# Reviewing a nanobody interface on a Bartonella MarR regulator

A leucine on one of the target's helices lies where the starting nanobody's loops and framework converge. The target is a MarR family winged helix-turn-helix transcriptional regulator from an unclassified Bartonella. All structures and outcomes here come from computational prediction, not measurement.

Target sequence: MPDRQGLLKKLQTTSRFLRTALAQELQKEGLYPGQDNVLLALSLKGELTLGQLAHELDVRPPTITKTILRLANQGFVEKNTSTEDQRQSFVSLTSKGLNIVNRLQTHLNAIEKTALNDVSNDEITILTELLQRIERNLA

Starting nanobody: QVQLQESGGGLVQAGGSLRLSCAASGNTSGINVYGWYRQAPGKEREFVAGIDSSGTNYADSVKGRFTISRDNAKNTVYLQMNSLKPEDTAVYYCAAYQYGRPGAYWGQGTQVTVSS

In silico complex, binder last:
């Protein structure tokens, strides 16, 4: 019989290893966990309001405000008032932010390559479906 | 709407230079960041250089060899590429980010080929 409790423990351990590897690469760039998600969201969707970022990343507004202030102090983003509505503020990437997103993507790709070494495309497809099924069962 | 058109690509020997141009037209007010990206065959598109009101930024692979600049009167962004290497061979794309608009505007790309 397969060891179902051992599998669930393995998932927890694997997730921790992945988060540790990512945190180490983020640290090399002077980034903290959470900043990567903001930078990637802005890269994908362009400028967003603080409310849109909070919703997109499923975090509370005070958390996103703090993250944006830190990113702005590091020069990766800026907060600007809309030219069409002076009461709205948007967050957008700077040119330094565009560069750090590129470096971040390189780090993420390297982690993926290392983690999936000797894992075939068919195995990745099966694993992805199984993880999605587990997520649906736990929702 | 913003339209971007790149020009200045071509074939050049290693060690040579090229200057790319990106002309922006249409409703260009509020463009706050320009970027140059490149995509080599079989690779993902990567950042090369960016320019905004606070200055310029470069990918490590091109720093010291490439210079981004802009002429606001012409709504044109330039990429001066010096000391070109075969690994610089790619399609180069101009991107513009406009305040108050989602995503980026992209040009069609211009081919740069560096022969050894």
């Amino acid at each position: 019989m397969p060891d179902r409790q051992g599998l669930l423990k393995k998932l927890q351990t694997t997730s921790r290893f992945l988060r540790t590897a990512l945190a180490q690469e983020l640290q090399k760039e002077g980034l903290y966990p959470g900043q990567d998600n903001v930078l990637l969201a802005l890269s994908l969707k362009g400028e967003l309001t603080l409310g849109q970022l909070a919703h997109e990343l499923d975090v509370r507004p005070p958390t996103i405000t703090k993250t944006i202030l830190r990113l702005a102090n590091q020069g990766f983003v800026e907060k600007n008032t809309s030219t069409e509505d002076q009461r709205q503020s948007f967050v957008s990437l700077t040119s330094k932010g565009l560069n750090i997103v590129n470096r971040l993507q390189t780090h993420l790709n390297a982690i993926e390559k290392t983690a999936l070494n000797d894992v075939s495309n068919d195995e990745i497809t099966i694993l992805t479906e199984l993880l999605q099924r587990i997520e649906r069962n736990l929702a | 709407q913003v339209q971007l058109q790149e020009s200045g690509g071509g074939l050049v020997q290693a060690g040579g230079s090229l200057r790319l141009s990106c002309a922006a037209s249409g409703n260009t007010s509020g463009i706050n960041v320009y970027g140059w990206y490149r995509q080599a065959p079989g690779k993902e598109r990567e950042f090369v250089a960016g320019i905004d009101s606070s200055g310029t930024n470069y990918a490590d692979s091109v720093k010291g060899r490439f210079t981004i600049s802009r002429d606001n009167a012409k709504n044109t962004v330039y990429l001066q590429m010096n000391s070109l290497k075969p690994e610089d061979t790619a399609v180069y794309y101009c991107a513009a980010y406009q305040y108050g608009r989602p995503g980026a505007y992209w040009g069609q790309g211009t081919q740069v080929t560096v022969s050894s």

Numbering is sequential along each chain, with no antibody scheme applied. That leucine is Leu98, and the binder's Val33, Phe47 and Tyr97 all rest against it. The binder's CDR2 faces target Ser95, Lys96 and Asn99, while CDR3 runs past target Lys45 to Glu47. The starting design is the first lead, and each variant is built on the current lead and compared with it.

## 1. I51Y and P102Y

Binder Ile51, in CDR2, grazes target Ser95, and Pro102, in CDR3, brushes target Lys45 and Gly46. The bottom line on making both tyrosine is far poorer predicted binding. No reliable complex emerges. Either ring may be too bulky, but their effects cannot be separated.

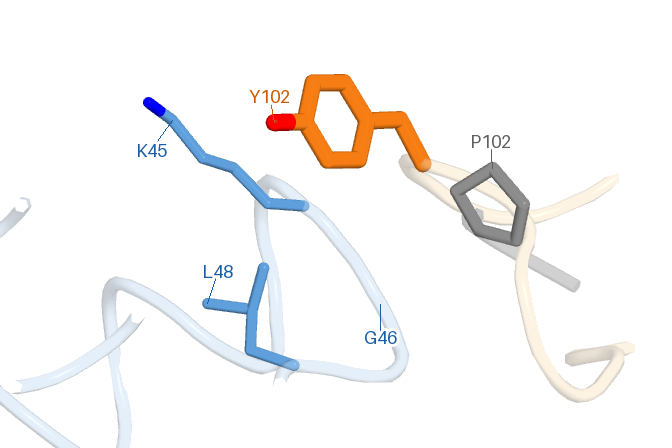
P102Y near target Lys45, Gly46 and Leu48, with the old side chain gray, the new one orange and target residues blue. The close-ups each come from a single predicted structure, whose polar contacts are dashed; the text goes by what most predictions agree on, which may be fewer bonds.

## 2. R101Y

Binder Arg101, in CDR3, makes only glancing contact with target Glu47. The predicted affinity with R101Y trails the current lead's by a wide margin, and the binder's placement becomes uncertain. Losing a positive charge near the glutamate may matter more than the light contact suggests.

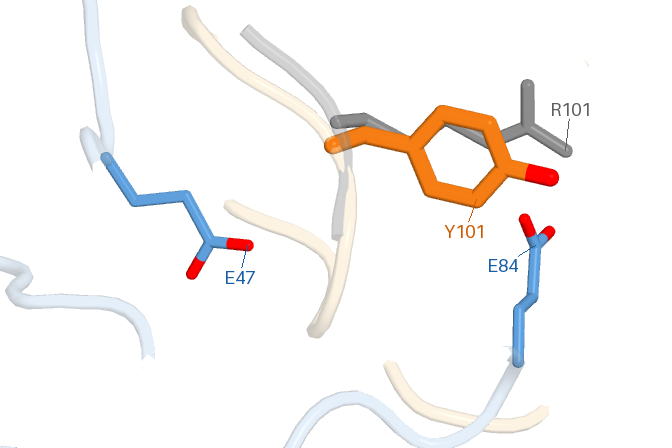
R101Y, laid onto the earlier design's pose, with target Glu47 and Glu84.

## 3. V33I

Binder Val33, in CDR1, sits against target Ser95 and Leu98. Bearing V33I, the nanobody is predicted to bind much less strongly, with no dependable pose. Isoleucine adds just one carbon, so the fit here is probably already snug.

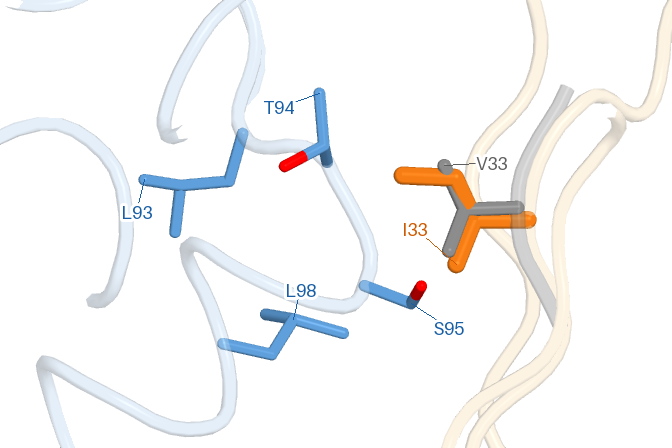
V33I beside target Leu93, Thr94, Ser95 and Leu98.

## 4. D52L and A59G

In CDR2, binder Asp52 hydrogen-bonds to the backbone of target Ser95, and Ala59 skims target Asn99. With D52L and A59G, the design likely ranks far below the current lead as a binder. No convincing arrangement is found. Leucine's side chain cannot hydrogen-bond and glycine may loosen the backbone, so either could be responsible.

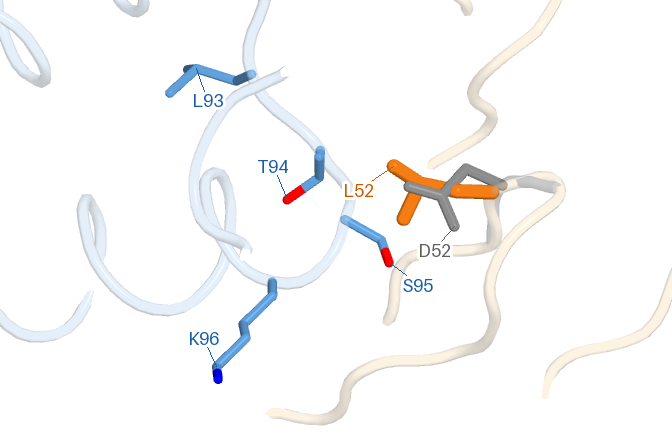
D52L, overlaid on the earlier design's pose, with target Leu93, Thr94, Ser95 and Lys96.

## 5. P102R

Binder Pro102 lightly touches target Lys45 and Gly46. In the model, P102R makes the binder stickier toward the target, and this variant becomes the lead.

Arg102 brushes target Lys45, Glu47, Leu48 and Gln52. Elsewhere, binder Asp52 gains another hydrogen bond to target Ser95, and binder Tyr99 shifts its packing from target Glu47 to Glu78. Arginine's own contacts are light, so the benefit may come from a resettled loop or added positive charge near Glu47.

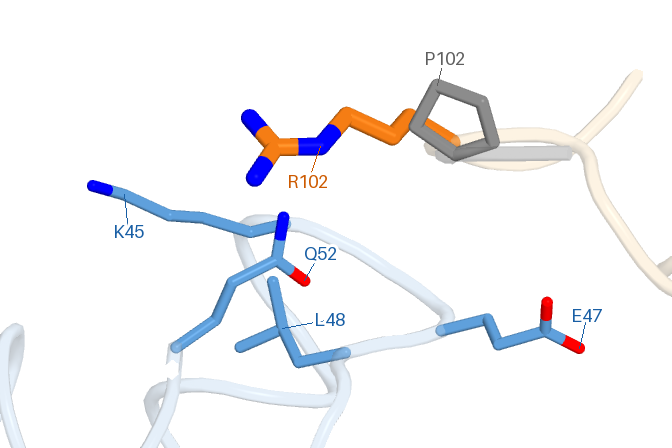
P102R with target Lys45, Glu47, Leu48 and Gln52.

## 6. G55V

Binder Gly55, in CDR2, just reaches target Ser95. The G55V variant's predicted grip is much looser than the current lead's, and its docking is unresolved. The loop may need a backbone shape that glycine adopts easily and branched valine resists.

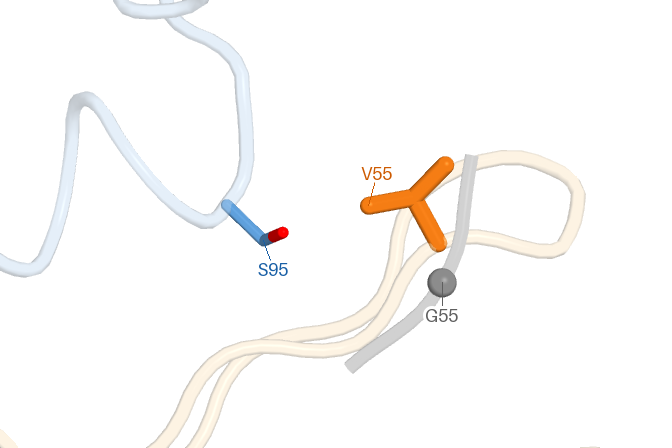
G55V next to target Ser95.

## 7. A59T and Y97V

Binder Ala59 grazes target Asn99, while Tyr97, in CDR3, lies against target Leu98. Together, A59T and Y97V give far weaker predicted binding and no trustworthy complex. Valine may be too short to cover the leucine, though the threonine could also contribute.

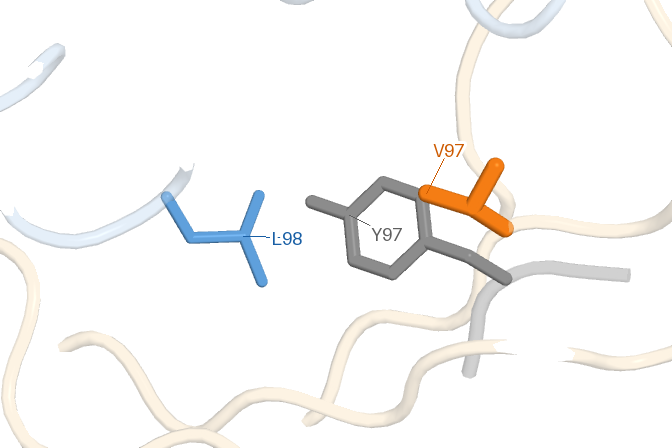
Y97V facing target Leu98.

## 8. D52E and Y58Q

Binder Asp52 packs against and hydrogen-bonds to target Ser95, and the backbone of Tyr58, also in CDR2, bonds to target Asn99. Computed affinity with D52E and Y58Q falls far short of the current lead's, leaving the pose in doubt. Glutamate keeps the charge but may overshoot Ser95, or CDR2 may depend on the tyrosine ring for support.

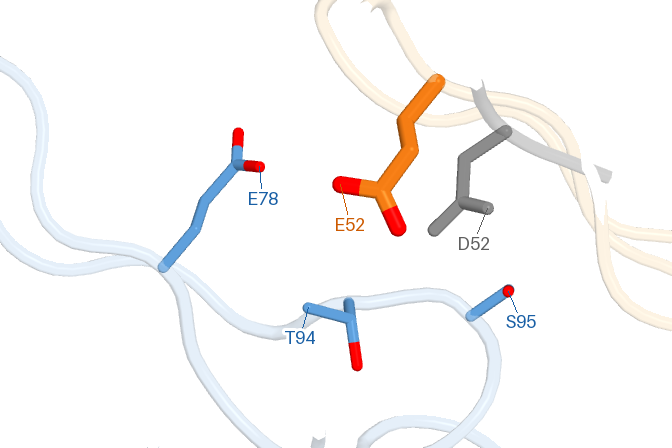
D52E with target Glu78, Thr94 and Ser95.

## 9. D52L and G103R

D52L again replaces the binder aspartate bonded to target Ser95, while G103R alters a CDR3 glycine that skims target Lys45 and Gly46. Carrying both, the nanobody is expected to bind much more weakly, and no clear binding mode appears. Lost hydrogen bonds are one plausible cause, and a bulky positive group beside Lys45 is another.

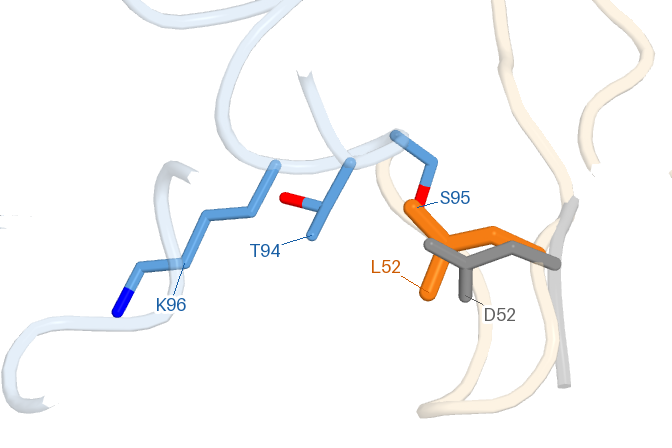
D52L, placed on the earlier design's pose, with target Thr94, Ser95 and Lys96.

## 10. G100I

The backbone of binder Gly100, in CDR3, hydrogen-bonds to target Glu47. G100I is predicted to put the binder well below the current lead, without a reliable placement. Isoleucine could in principle make the same backbone bond, so crowding or a distorted loop seems the likelier cause.

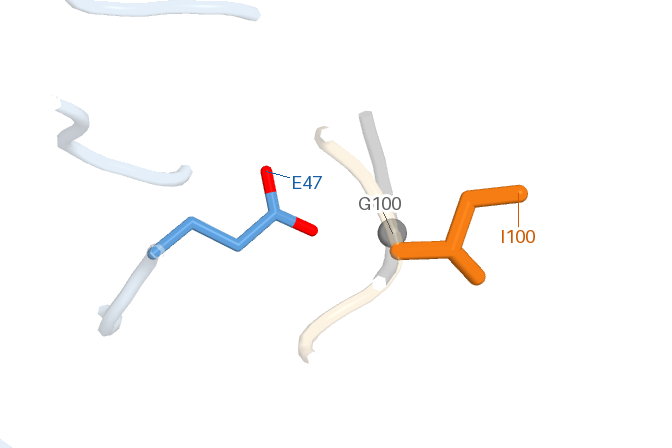
G100I near target Glu47.

## 11. N57T

Binder Asn57, in CDR2, rests against target Ser95 and Lys96. N57T makes the modelled binder cling more firmly, and the mutation joins P102R in the lead.

Thr57 hydrogen-bonds to target Ser95 and the Lys96 backbone, and packs against both and Asn99. Binder Val33 trades target Thr94 for Leu98, and binder Tyr97 gains a bond to the target's Ser43 backbone and contact with Gly46. Binder Tyr58 loses its bond to Asn99. With so much shifting, the gain may reflect better overall seating.

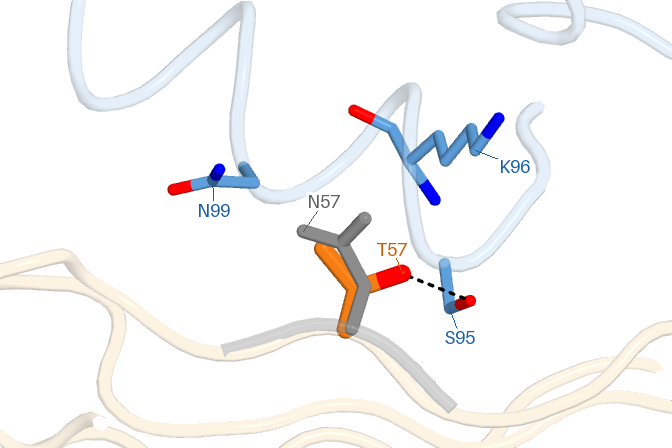
N57T with target Ser95, Lys96 and Asn99.

## 12. T57D

Binder Thr57 bonds to target Ser95 and Lys96 and leans on Asn99. The T57D variant's computed grip is about as tight as before, so threonine stays.

Asp57 keeps the packing but hydrogen-bonds to Asn99 instead, and binder Tyr58 recovers its backbone bond there. One set of polar contacts appears to compensate for the other.

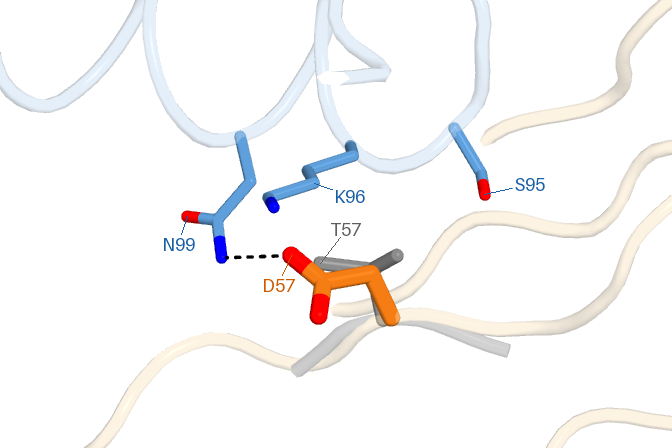
T57D with target Ser95, Lys96 and Asn99.

## 13. Y97D

Binder Tyr97 now bonds to the backbone of target Ser43 and lies against Gly46 and Leu98. The verdict on Y97D is far poorer predicted binding, with no settled pose. A short, charged side chain probably cannot reach Ser43 and is a poor partner for nonpolar Leu98.

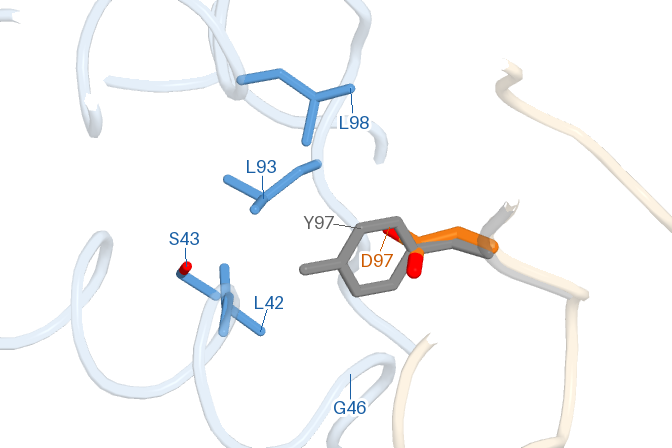
Y97D, laid onto the earlier design's pose, with target Leu42, Ser43, Gly46, Leu93 and Leu98.

## 14. R102P

Binder Arg102 now lies near the like charge of target Lys45, and R102P restores the original proline. The predicted affinity trails the current lead's, so arginine stays.

Pro102 packs against Lys45 and binder Val33 regains target Thr94, but binder Tyr97 loses target Ser43 and Gly46. Arginine may help position CDR3, outweighing any repulsion from the lysine.

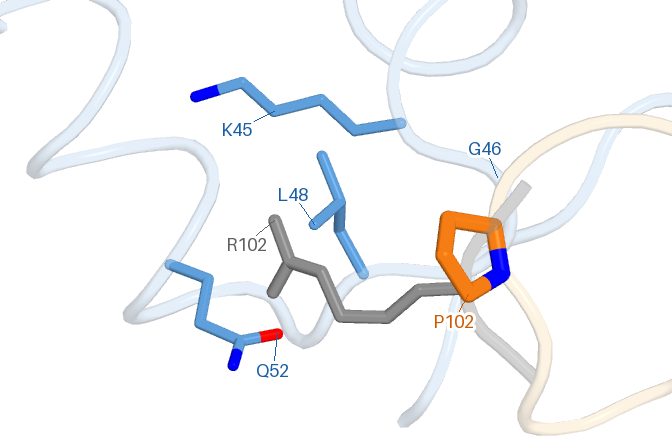
R102P with target Lys45, Gly46, Leu48 and Gln52.

## 15. N32F and Y99R

Binder Asn32, in CDR1, hydrogen-bonds to target Ser92. Binder Tyr99, in CDR3, rests on target Glu47 and bonds to Glu78. Bearing N32F and Y99R, the nanobody is predicted to bind much more strongly, and both enter the lead.

Phe32 packs against Glu47 and Ser92, while Arg99 keeps the packing on Glu47 and adds a salt bridge to it. Binder Asp52 and Tyr97 gain packing on target Thr94 and Ser43, respectively, though binder Gly100 loses its bond to Glu47. Flanking the glutamate with a ring and an opposite charge plausibly explains the gain, but neither mutation is tested alone.

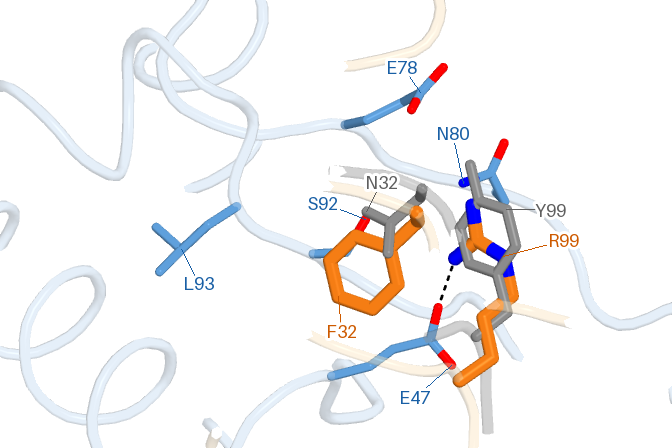
Y99R and N32F with target Glu47, Glu78, Asn80, Ser92 and Leu93.

## 16. T57S

Binder Thr57 still bonds to target Ser95 and Lys96 and touches Asn99. With T57S, the design likely ranks about level with the current lead as a binder, and threonine is kept.

Ser57 packs on Ser95 and Lys96 and bonds to Asn99. Binder Tyr58 regains its bond to Asn99, while binder Asp52 loses one to Ser95. Again, the polar contacts seem interchangeable.

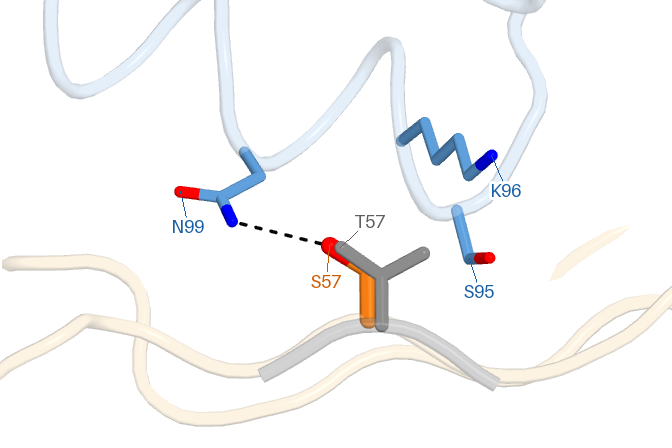
T57S with target Ser95, Lys96 and Asn99.

## What this target wants from a binder

The best design comes from variant 15 and carries N32F, N57T, Y99R and P102R. Its predicted binding is far better than the starting design's, and its interface is modelled with confidence.

Final nanobody: QVQLQESGGGLVQAGGSLRLSCAASGNTSGIFVYGWYRQAPGKEREFVAGIDSSGTTYADSVKGRFTISRDNAKNTVYLQMNSLKPEDTAVYYCAAYQRGRRGAYWGQGTQVTVSS

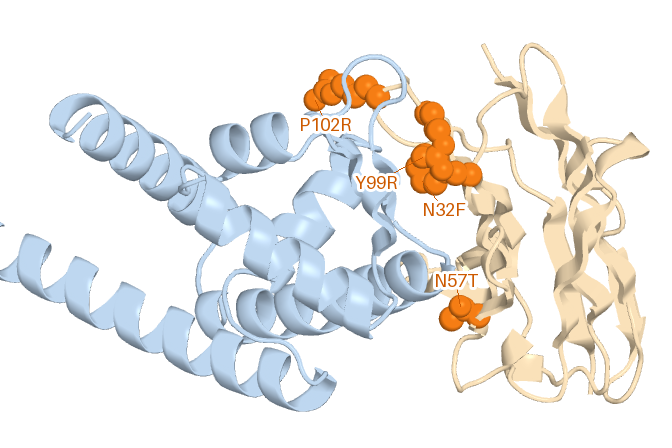
The final complex, with the target pale blue, the binder pale orange and side chains that differ from the start as orange spheres.

The predictions favor covering target Leu98 with a compact valine at binder position 33 and an aromatic ring at 97. Around target Glu47, they favor the pairing of binder Phe32 and Arg99, with Arg101 and Arg102 in the same loop.

Near target Ser95, Lys96 and Asn99, they favor a small polar side chain at binder position 57, where threonine, serine and aspartate perform alike. Binder Asp52 looks worth keeping for its bonds to Ser95, although it is never changed alone. Two untested binder residues also carry the modelled interface: Phe47 lies against target Leu98, Asn99 and Asn102, and Asp60 forms a salt bridge with target Arg103.

The models argue against enlarging binder Val33, placing branched side chains at Gly55 or Gly100, swapping Tyr97 for a short acid, and replacing Arg101 with tyrosine. Even residues that only brush this target can be costly to change.